# A helical minibinder against MazF

The starting design was a 65-residue minibinder of three helices, with its first and third helices laid against the endoribonuclease MazF from Bacillaceae. All structures and binding changes described here came from computation, and none was checked by experiment.

Target sequence: MTYKAKQGDIIYLDFNPQKGREQRERRPAIIVSNNFFNQLSNLALVCPISNVNSDFPLNVILDKHTKTKGSVLCQHLKSLDLFERNASFIERIPDHLMQEVLNIIHSEF

Starting binder: MAESPRERLYRRFKAIYDRLSRSDDPKVREARRLMRAAMRQFRRGEIGTREFLRKMLEAFEAIAN

Folding the sequences together gives this model.
Amino acid sequence: MTYKAKQGDIIYLDFNPQKGREQRERRPAIIVSNNFFNQLSNLALVCPISNVNSDFPLNVILDKHTKTKGSVLCQHLKSLDLFERNASFIERIPDHLMQEVLNIIHSEF
Amino acid sequence: MAESPRERLYRRFKAIYDRLSRSDDPKVREARRLMRAAMRQFRRGEIGTREFLRKMLEAFEAIAN
Repeated sequence: MTYKAKQGDIIYLDFNPQKGREQRERRPAIIVSNNFFNQLSNLALVCPISNVNSDFPLNVILDKHTKTKGSVLCQHLKSLDLFERNASFIERIPDHLMQEVLNIIHSEF
Repeated sequence: MAESPRERLYRRFKAIYDRLSRSDDPKVREARRLMRAAMRQFRRGEIGTREFLRKMLEAFEAIAN
């Protein structure tokens, strides 16, 4: 079944599928692009989710309201074709966490 | 023939911009304006990939989800 991208979805996908040993690395990510963009473009803008300790200061720690563990890496915004990366849906992020992720992405000086 | 990652990213967003075509909706017109400005900056090397994508995300946020 073809997954249809929606803002706020936590998904599982293949990162860097054309690299050697990284071709098989499936990792979670959150879709941050809005639904209009996703439908129009057949792309999604995503942030990876990682359990590994990160030196990046702008992470959002997932709380007890999500099955997915780790932190959203808000500085690692990527543009991906979710069909080519075999994306599959996991769960929806709570609205307050999604707002926090968006606020961090848009903050700059 | 050898398309760099930057050129590929630009081409993909140019196609999106072209498909987000003529509309009288003020929010769509504003999104197109913001995309065009960011695409110009990106092509000129004035902003990098992460800032380019951030600007694209912002451009679409006014349009209904």

On binder helix 1, Phe13, Ile16 and Leu20 covered a hydrophobic patch formed by MazF's Phe36, Phe37 and Leu40. Helix 3 ran from the target's Gln75 loop past its Ile105 and His106, and the binder's tail finished beside target Gln7, Asn34 and Asn35.

## Helix 1 and the hydrophobic patch

The first variant combined I16L with A64V. Binder Ile16 had rested on target Phe37, Leu40 and Ser41, while Ala64 in the tail only grazed target Asn34 and Phe36. The pair was predicted to weaken binding greatly. No reliable pose emerged, so there were no new contacts to explain the loss.

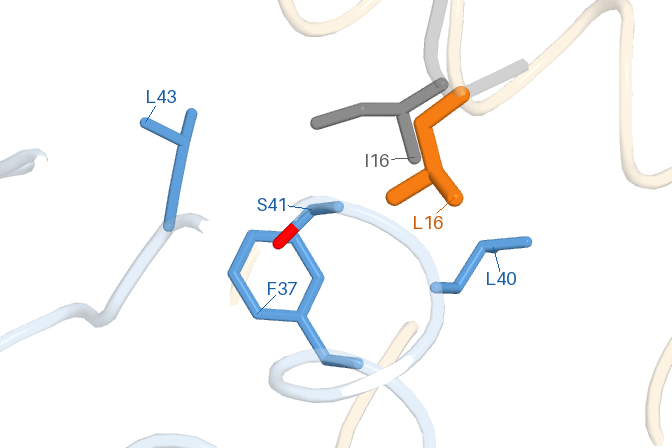
I16L overlaid on the earlier pose, with the old side chain gray, the new one orange, and target Phe37, Leu40, Ser41 and Leu43 blue. The close-ups each come from a single predicted structure, whose polar contacts are dashed; a bond that most other predictions lack is treated as absent in the text.

A64V appeared again with L20Q, which replaced a leucine lying against MazF's Phe36 and Leu40. This was computed to be strongly unfavorable, and the binder could not be placed with confidence. A polar amide would plausibly suit that greasy surface poorly, although the shared Val64 could have contributed to both losses.

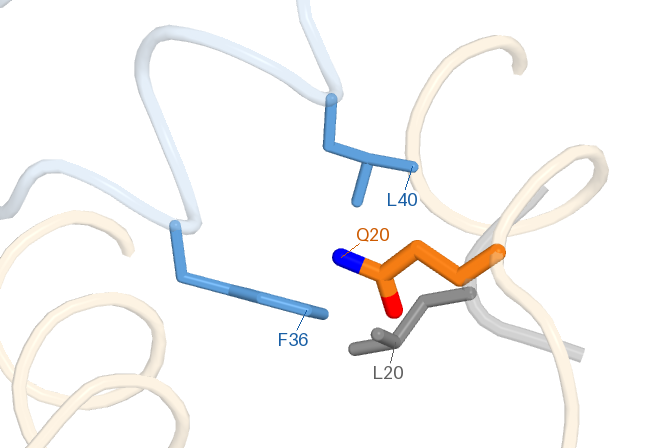
L20Q superimposed on the earlier pose, beside target Phe36 and Leu40.

## Helix 3 and the flanking contacts

R50Q and E58I changed two points along helix 3. Arg50 had hydrogen-bonded to the backbone of target Gln75, and Glu58 to target His106. Together they were predicted to strengthen binding, and this variant became the incumbent, the design on which further changes were made. Gln50 lay against target His76 and Leu77 and bonded to the Leu77 backbone. Ile58 merely brushed His106, whose backbone gained a bond from binder Arg54. An amide pairs well with exposed backbone, so Gln50 was a plausible contributor, though neither substitution was tried alone.

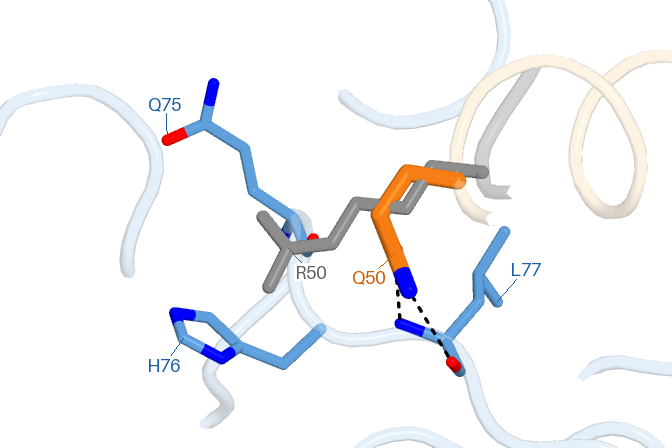
R50Q with target Gln75, His76 and Leu77.

Next came I16S, E61Q and I63L. In the incumbent, Ile16 touched target Phe37 and Ser41, Glu61 bonded to target His106, and Ile63 leaned on target Phe36. Predicted binding diminished sharply, leaving no trustworthy pose. Serine would have covered much less of the Phe37 ring, but its effect could not be separated from the other two.

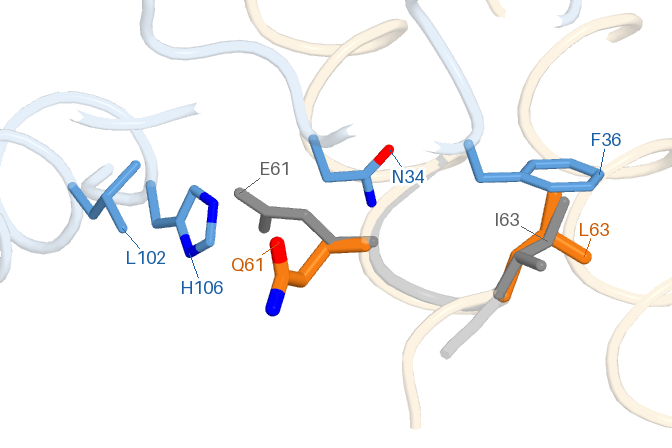
E61Q and I63L near target Asn34, Phe36, Leu102 and His106.

I16T, L20F and L57Q involved both contacting helices. Binder Ile16 and Leu20 had sat on the hydrophobic patch, and Leu57 had nestled among MazF's Val32, Ser33, Leu45 and Ile105. The combination was computed to be highly unfavorable, with no dependable placement. Burying an amide in the largely nonpolar site of Leu57 was one likely cost, and reshaping helix 1 another.

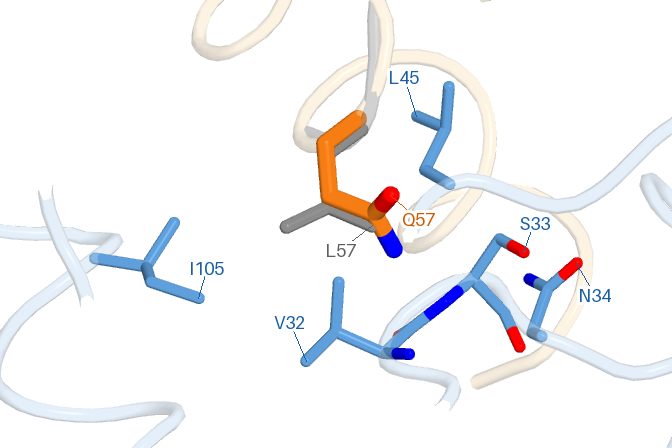
L57Q laid onto the earlier pose, among target Val32, Ser33, Asn34, Leu45 and Ile105.

Another variant paired I16F, at the contact with target Phe37 and Ser41, with R19E. Arg19 had lain along target Leu40 and bonded to its backbone. These substitutions were predicted to weaken binding severely, and the pose became uncertain. The ring may have been too bulky, and glutamate cannot donate a hydrogen bond to a backbone carbonyl as arginine can.

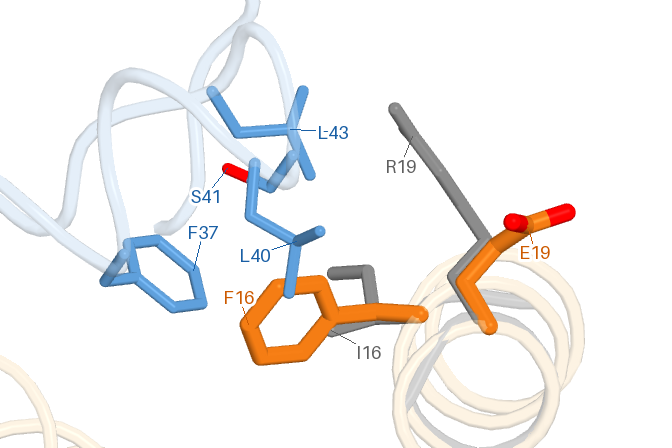
I16F and R19E overlaid on the earlier pose, with target Phe37, Leu40, Ser41 and Leu43.

Q50L and N65G replaced two binder amides. Gln50 had held the backbone of target Leu77, while Asn65 had bonded to target Gln7 and touched Asn34. The change was predicted to diminish binding. Leu50 contacted only target Gln75, and Gly65 made no lasting contact. The missing hydrogen bonds were the likely reason, since neither new residue had a side chain able to make them.

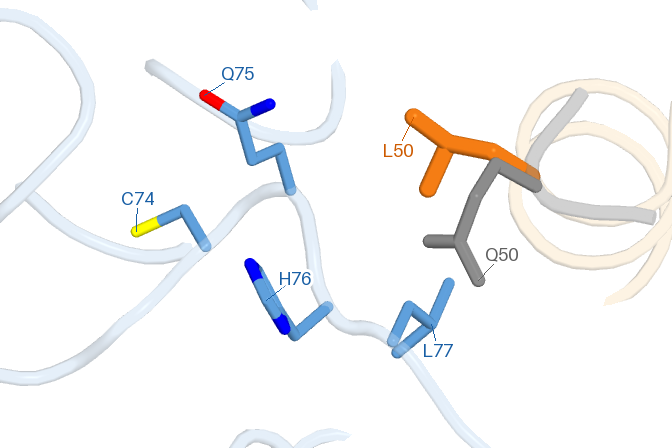
Q50L beside target Cys74, Gln75, His76 and Leu77.

L53W, F60L and E61H all fell on helix 3. Leu53 had met target Leu77 and Lys78, Phe60 had spanned target Phe36, Phe37 and Leu40, and Glu61 had bonded to target His106. A large weakening of binding was predicted, without a credible pose. Tryptophan may have crowded its site, while leucine would have given up the aromatic packing at position 60.

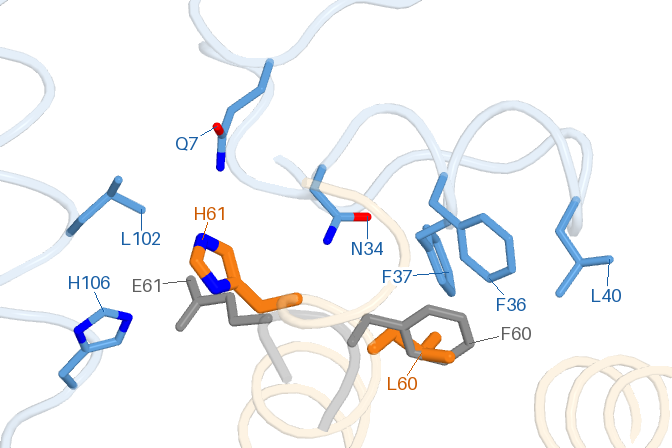
F60L and E61H superimposed on the earlier pose, near target Asn34, Phe36, Phe37, Leu40 and His106.

## The edge around MazF's Leu43 and Ser79

L9S, I16E and E61Q were tried together. Leu9 had skimmed target Ser79, Ile16 had rested on target Phe37 and Ser41, and Glu61 had its bond to target His106. The set was computed to be very unfavorable. Ser9 still skimmed Ser79 and Glu16 bonded to Ser41, but position 16 no longer covered Phe37, and Gln61 lost the His106 bond. Binder Leu20 and Phe60 also came away from target Phe36 and Leu40, respectively. A new polar bond apparently could not make up for these losses.

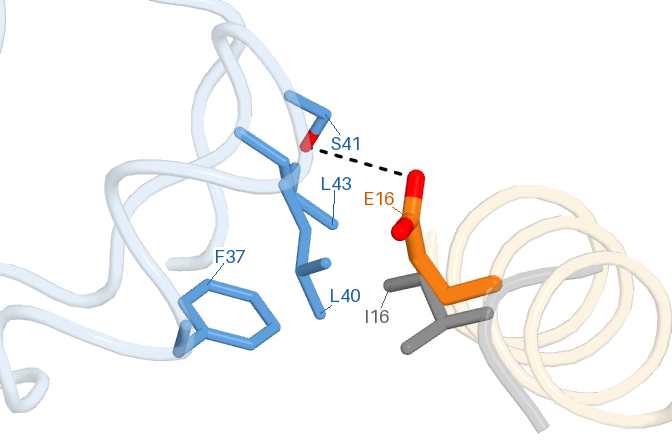
I16E with target Phe37, Leu40, Ser41 and Leu43.

The next pair was A2P and R12E. Ala2 had no persistent contact with MazF, whereas Arg12 lay on target Leu43 and formed a salt bridge with target Glu84. The variant was predicted to boost binding, and both substitutions were carried forward. Pro2 stayed clear of the target, and Glu12 kept the Leu43 contact without the salt bridge. Binder Phe13 gained target Ser79, while Ile16 lost target Ser41. These contacts did not readily explain the gain.

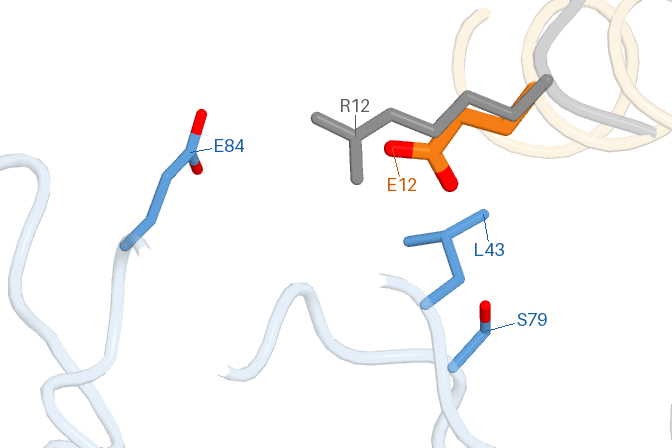
R12E near target Leu43, Ser79 and Glu84.

## Across both helices and the tail

Q50W, R54N and I63L followed. Gln50 had bonded to the backbone of target Leu77, Arg54 had lain across target Ile105 and Glu108, and Ile63 had touched target Phe36 while its backbone bonded to Asn34. Binding was predicted to weaken greatly. Trp50 and Asn54 found backbone bonds to target Gln75 and Ile105, respectively, and Leu63 still touched Phe36, but the bonds to Leu77 and Asn34 were gone. The new bonds may have been poor replacements for the old.

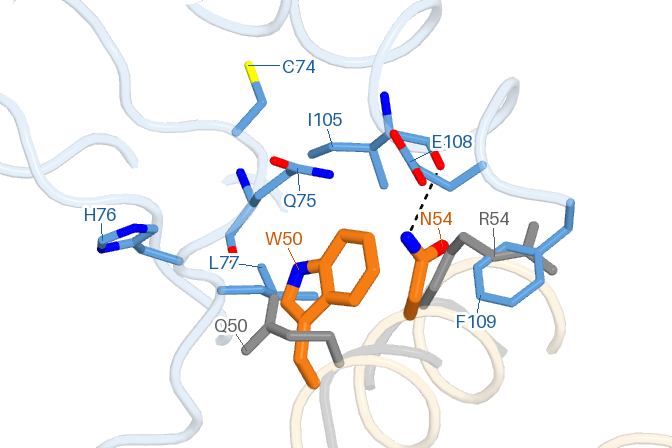
Q50W and R54N with target Gln75, His76, Leu77, Ile105, Glu108 and Phe109.

I16Y and L53F put rings where Ile16 had met target Phe37 and Leu53 had met target Leu77 and Lys78. The computed effect was strongly unfavorable, and no convincing pose was found. As with the earlier aromatic substitutions at these positions, excess bulk was a reasonable suspicion.

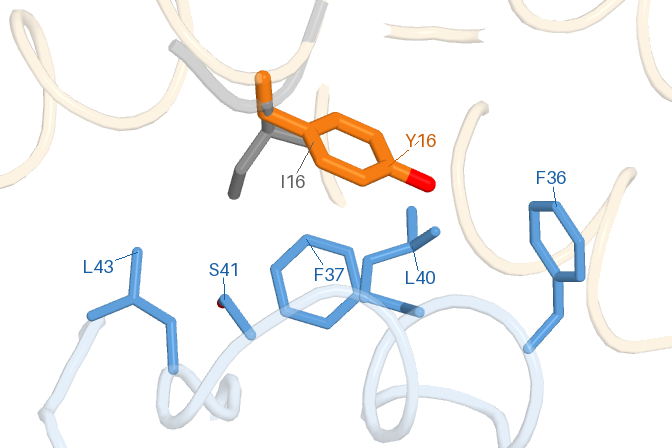
I16Y laid onto the earlier pose, beside target Phe36, Phe37, Leu40, Ser41 and Leu43.

E12D shortened the side chain lying on target Leu43, and N65Y replaced an asparagine that by now only grazed target Gln7 and Asn34. Predicted binding was essentially unchanged, so the incumbent stayed. Asp12 retained Leu43, and Tyr65 reached target Phe36. Both positions seemed to allow some variation, unless opposing effects had cancelled.

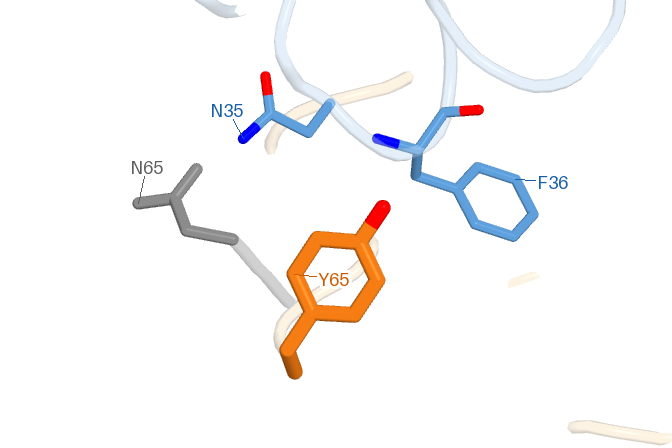
N65Y beside target Asn35 and Phe36, with the old binder laid onto the new pose.

E12L came with F60R. Glu12 had touched target Leu43, and Phe60 had covered the hydrophobic patch while its backbone bonded to target Asn34. The pair was predicted to diminish binding drastically, and the binder's position was left unresolved. A charge driven into an aromatic cluster seemed the likelier culprit, though the two were not separated.

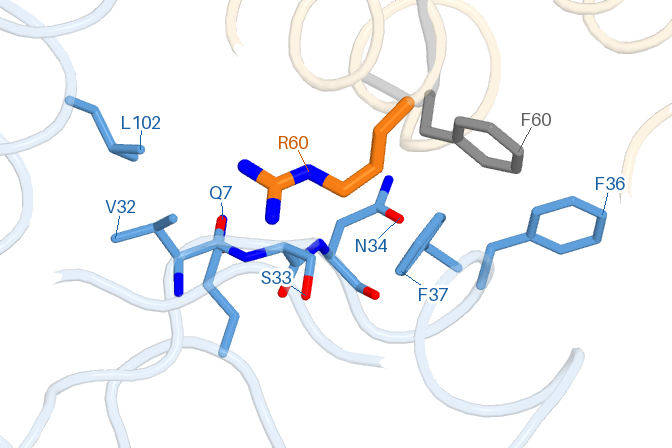
F60R overlaid on the earlier pose, among target Val32, Ser33, Asn34, Phe36 and Phe37.

E12Q and L53K altered the glutamate on target Leu43 and the leucine on target Leu77 and Lys78. This variant was computed to be unfavorable. Gln12 kept its contact, and Lys53 touched target Leu45, Leu77 and Ser79, bonding to the Leu77 backbone. The contacts alone did not account for the loss, but partly burying a positive charge near target Lys78 may have been costly.

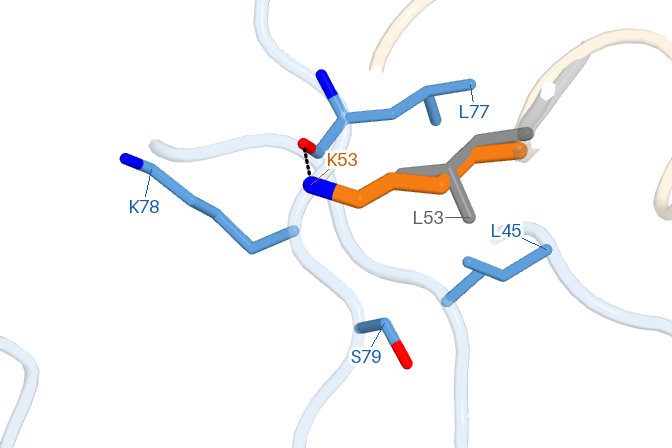
L53K with target Leu45, Leu77, Lys78 and Ser79.

## Around MazF's Phe37 and out to the rim

F13H, R19K and M56I were introduced together. Phe13 had contacted target Phe37 and Ser79, Arg19 now scarcely reached target Leu40 and Ser41, and Met56 had no stable contact. They were predicted to strengthen binding, and all three entered the incumbent. His13 kept Phe37 and hydrogen-bonded to Ser79, Lys19 bonded to the Leu40 backbone, and Ile56 settled against target Phe37 and Leu45. Binder Ile16 and Val28 also gained contacts on the hydrophobic patch, although Phe60 lost Leu40. Histidine plausibly suited a site with both aromatic and polar neighbors, and isoleucine may have filled a gap, but the credit belonged to the set.

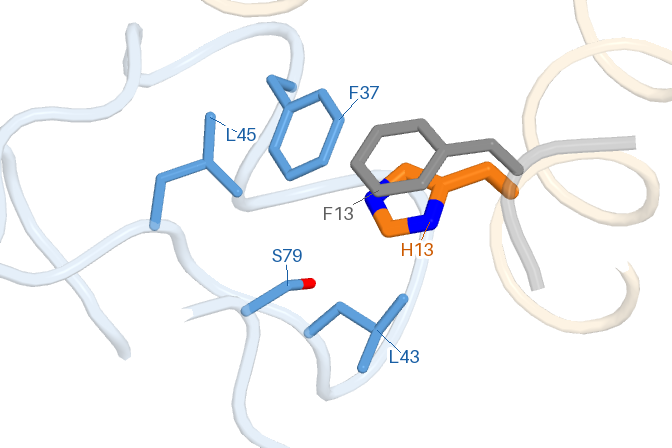
F13H among target Phe37, Leu43, Leu45 and Ser79.

R8S and E61K replaced an arginine salt-bridged to target Glu84 and a glutamate resting against target His106. The pair was computed to be about neutral and was not kept. Ser8 made no sustained contact, Lys61 still lay on His106, and binder Arg54 gained a bond to that histidine's backbone. Neither the salt bridge nor the negative charge at position 61 appeared essential here.

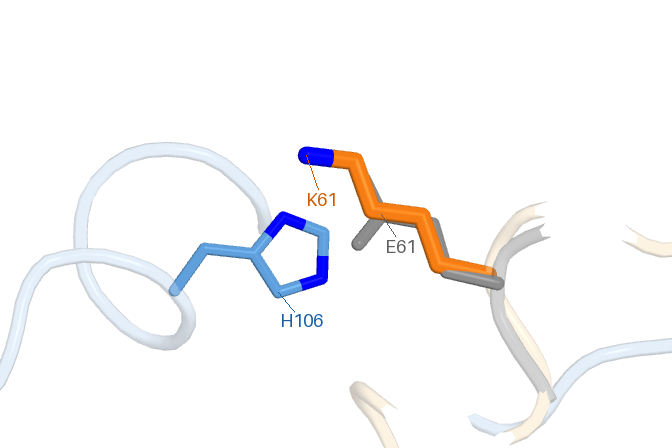
E61K beside target His106.

## What MazF wanted from a binder

The best design carried A2P, R12E, F13H, R19K, R50Q, M56I and E58I. It was predicted to bind far more strongly than the starting design, with a confidently modelled interface.

Final binder: MPESPRERLYREHKAIYDKLSRSDDPKVREARRLMRAAMRQFRRGEIGTQEFLRKILIAFEAIAN

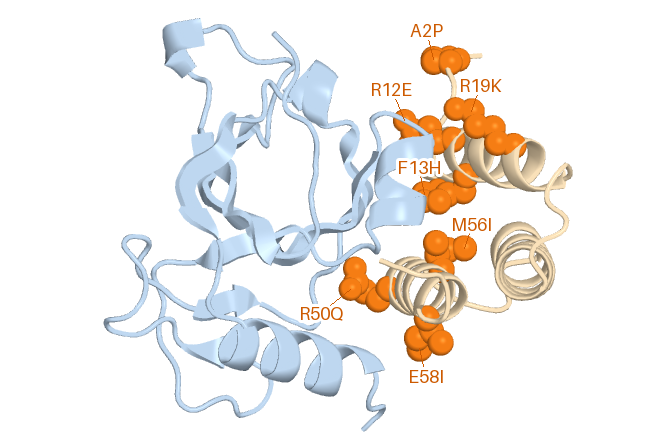
The final complex, with MazF pale blue, the binder pale orange, and side chains that differ from the start as orange spheres.

The predictions favored a closely fitted hydrophobic center, although every variant carried several substitutions, so each preference remained an inference. Binder Ile16, Leu20, Phe60 and Ile63 covered the target's Phe36 and Phe37 patch. Binder Ile56 and Leu57 reached target Leu45, and binder Leu53 lay along the target's Leu77 to Ser79 stretch.

Around that center, they favored polar side chains with a partner in reach: Gln50 for the backbone of target Leu77, Lys19 for the backbone of target Leu40, and His13 for target Ser79. Binder positions 8, 12, 61 and 65 tolerated some change, and salt bridges to target Glu84 appeared dispensable.

The changes to avoid were those seen only in variants with weaker predicted binding: any tested replacement of Ile16 or Leu20, a ring or charge at 53, an amide at 57, loss of the ring at 60, and hydrophobic replacements for Gln50. Even the mild-looking I63L and A64V appeared only alongside large predicted losses, suggesting that shape mattered here as much as hydrophobicity.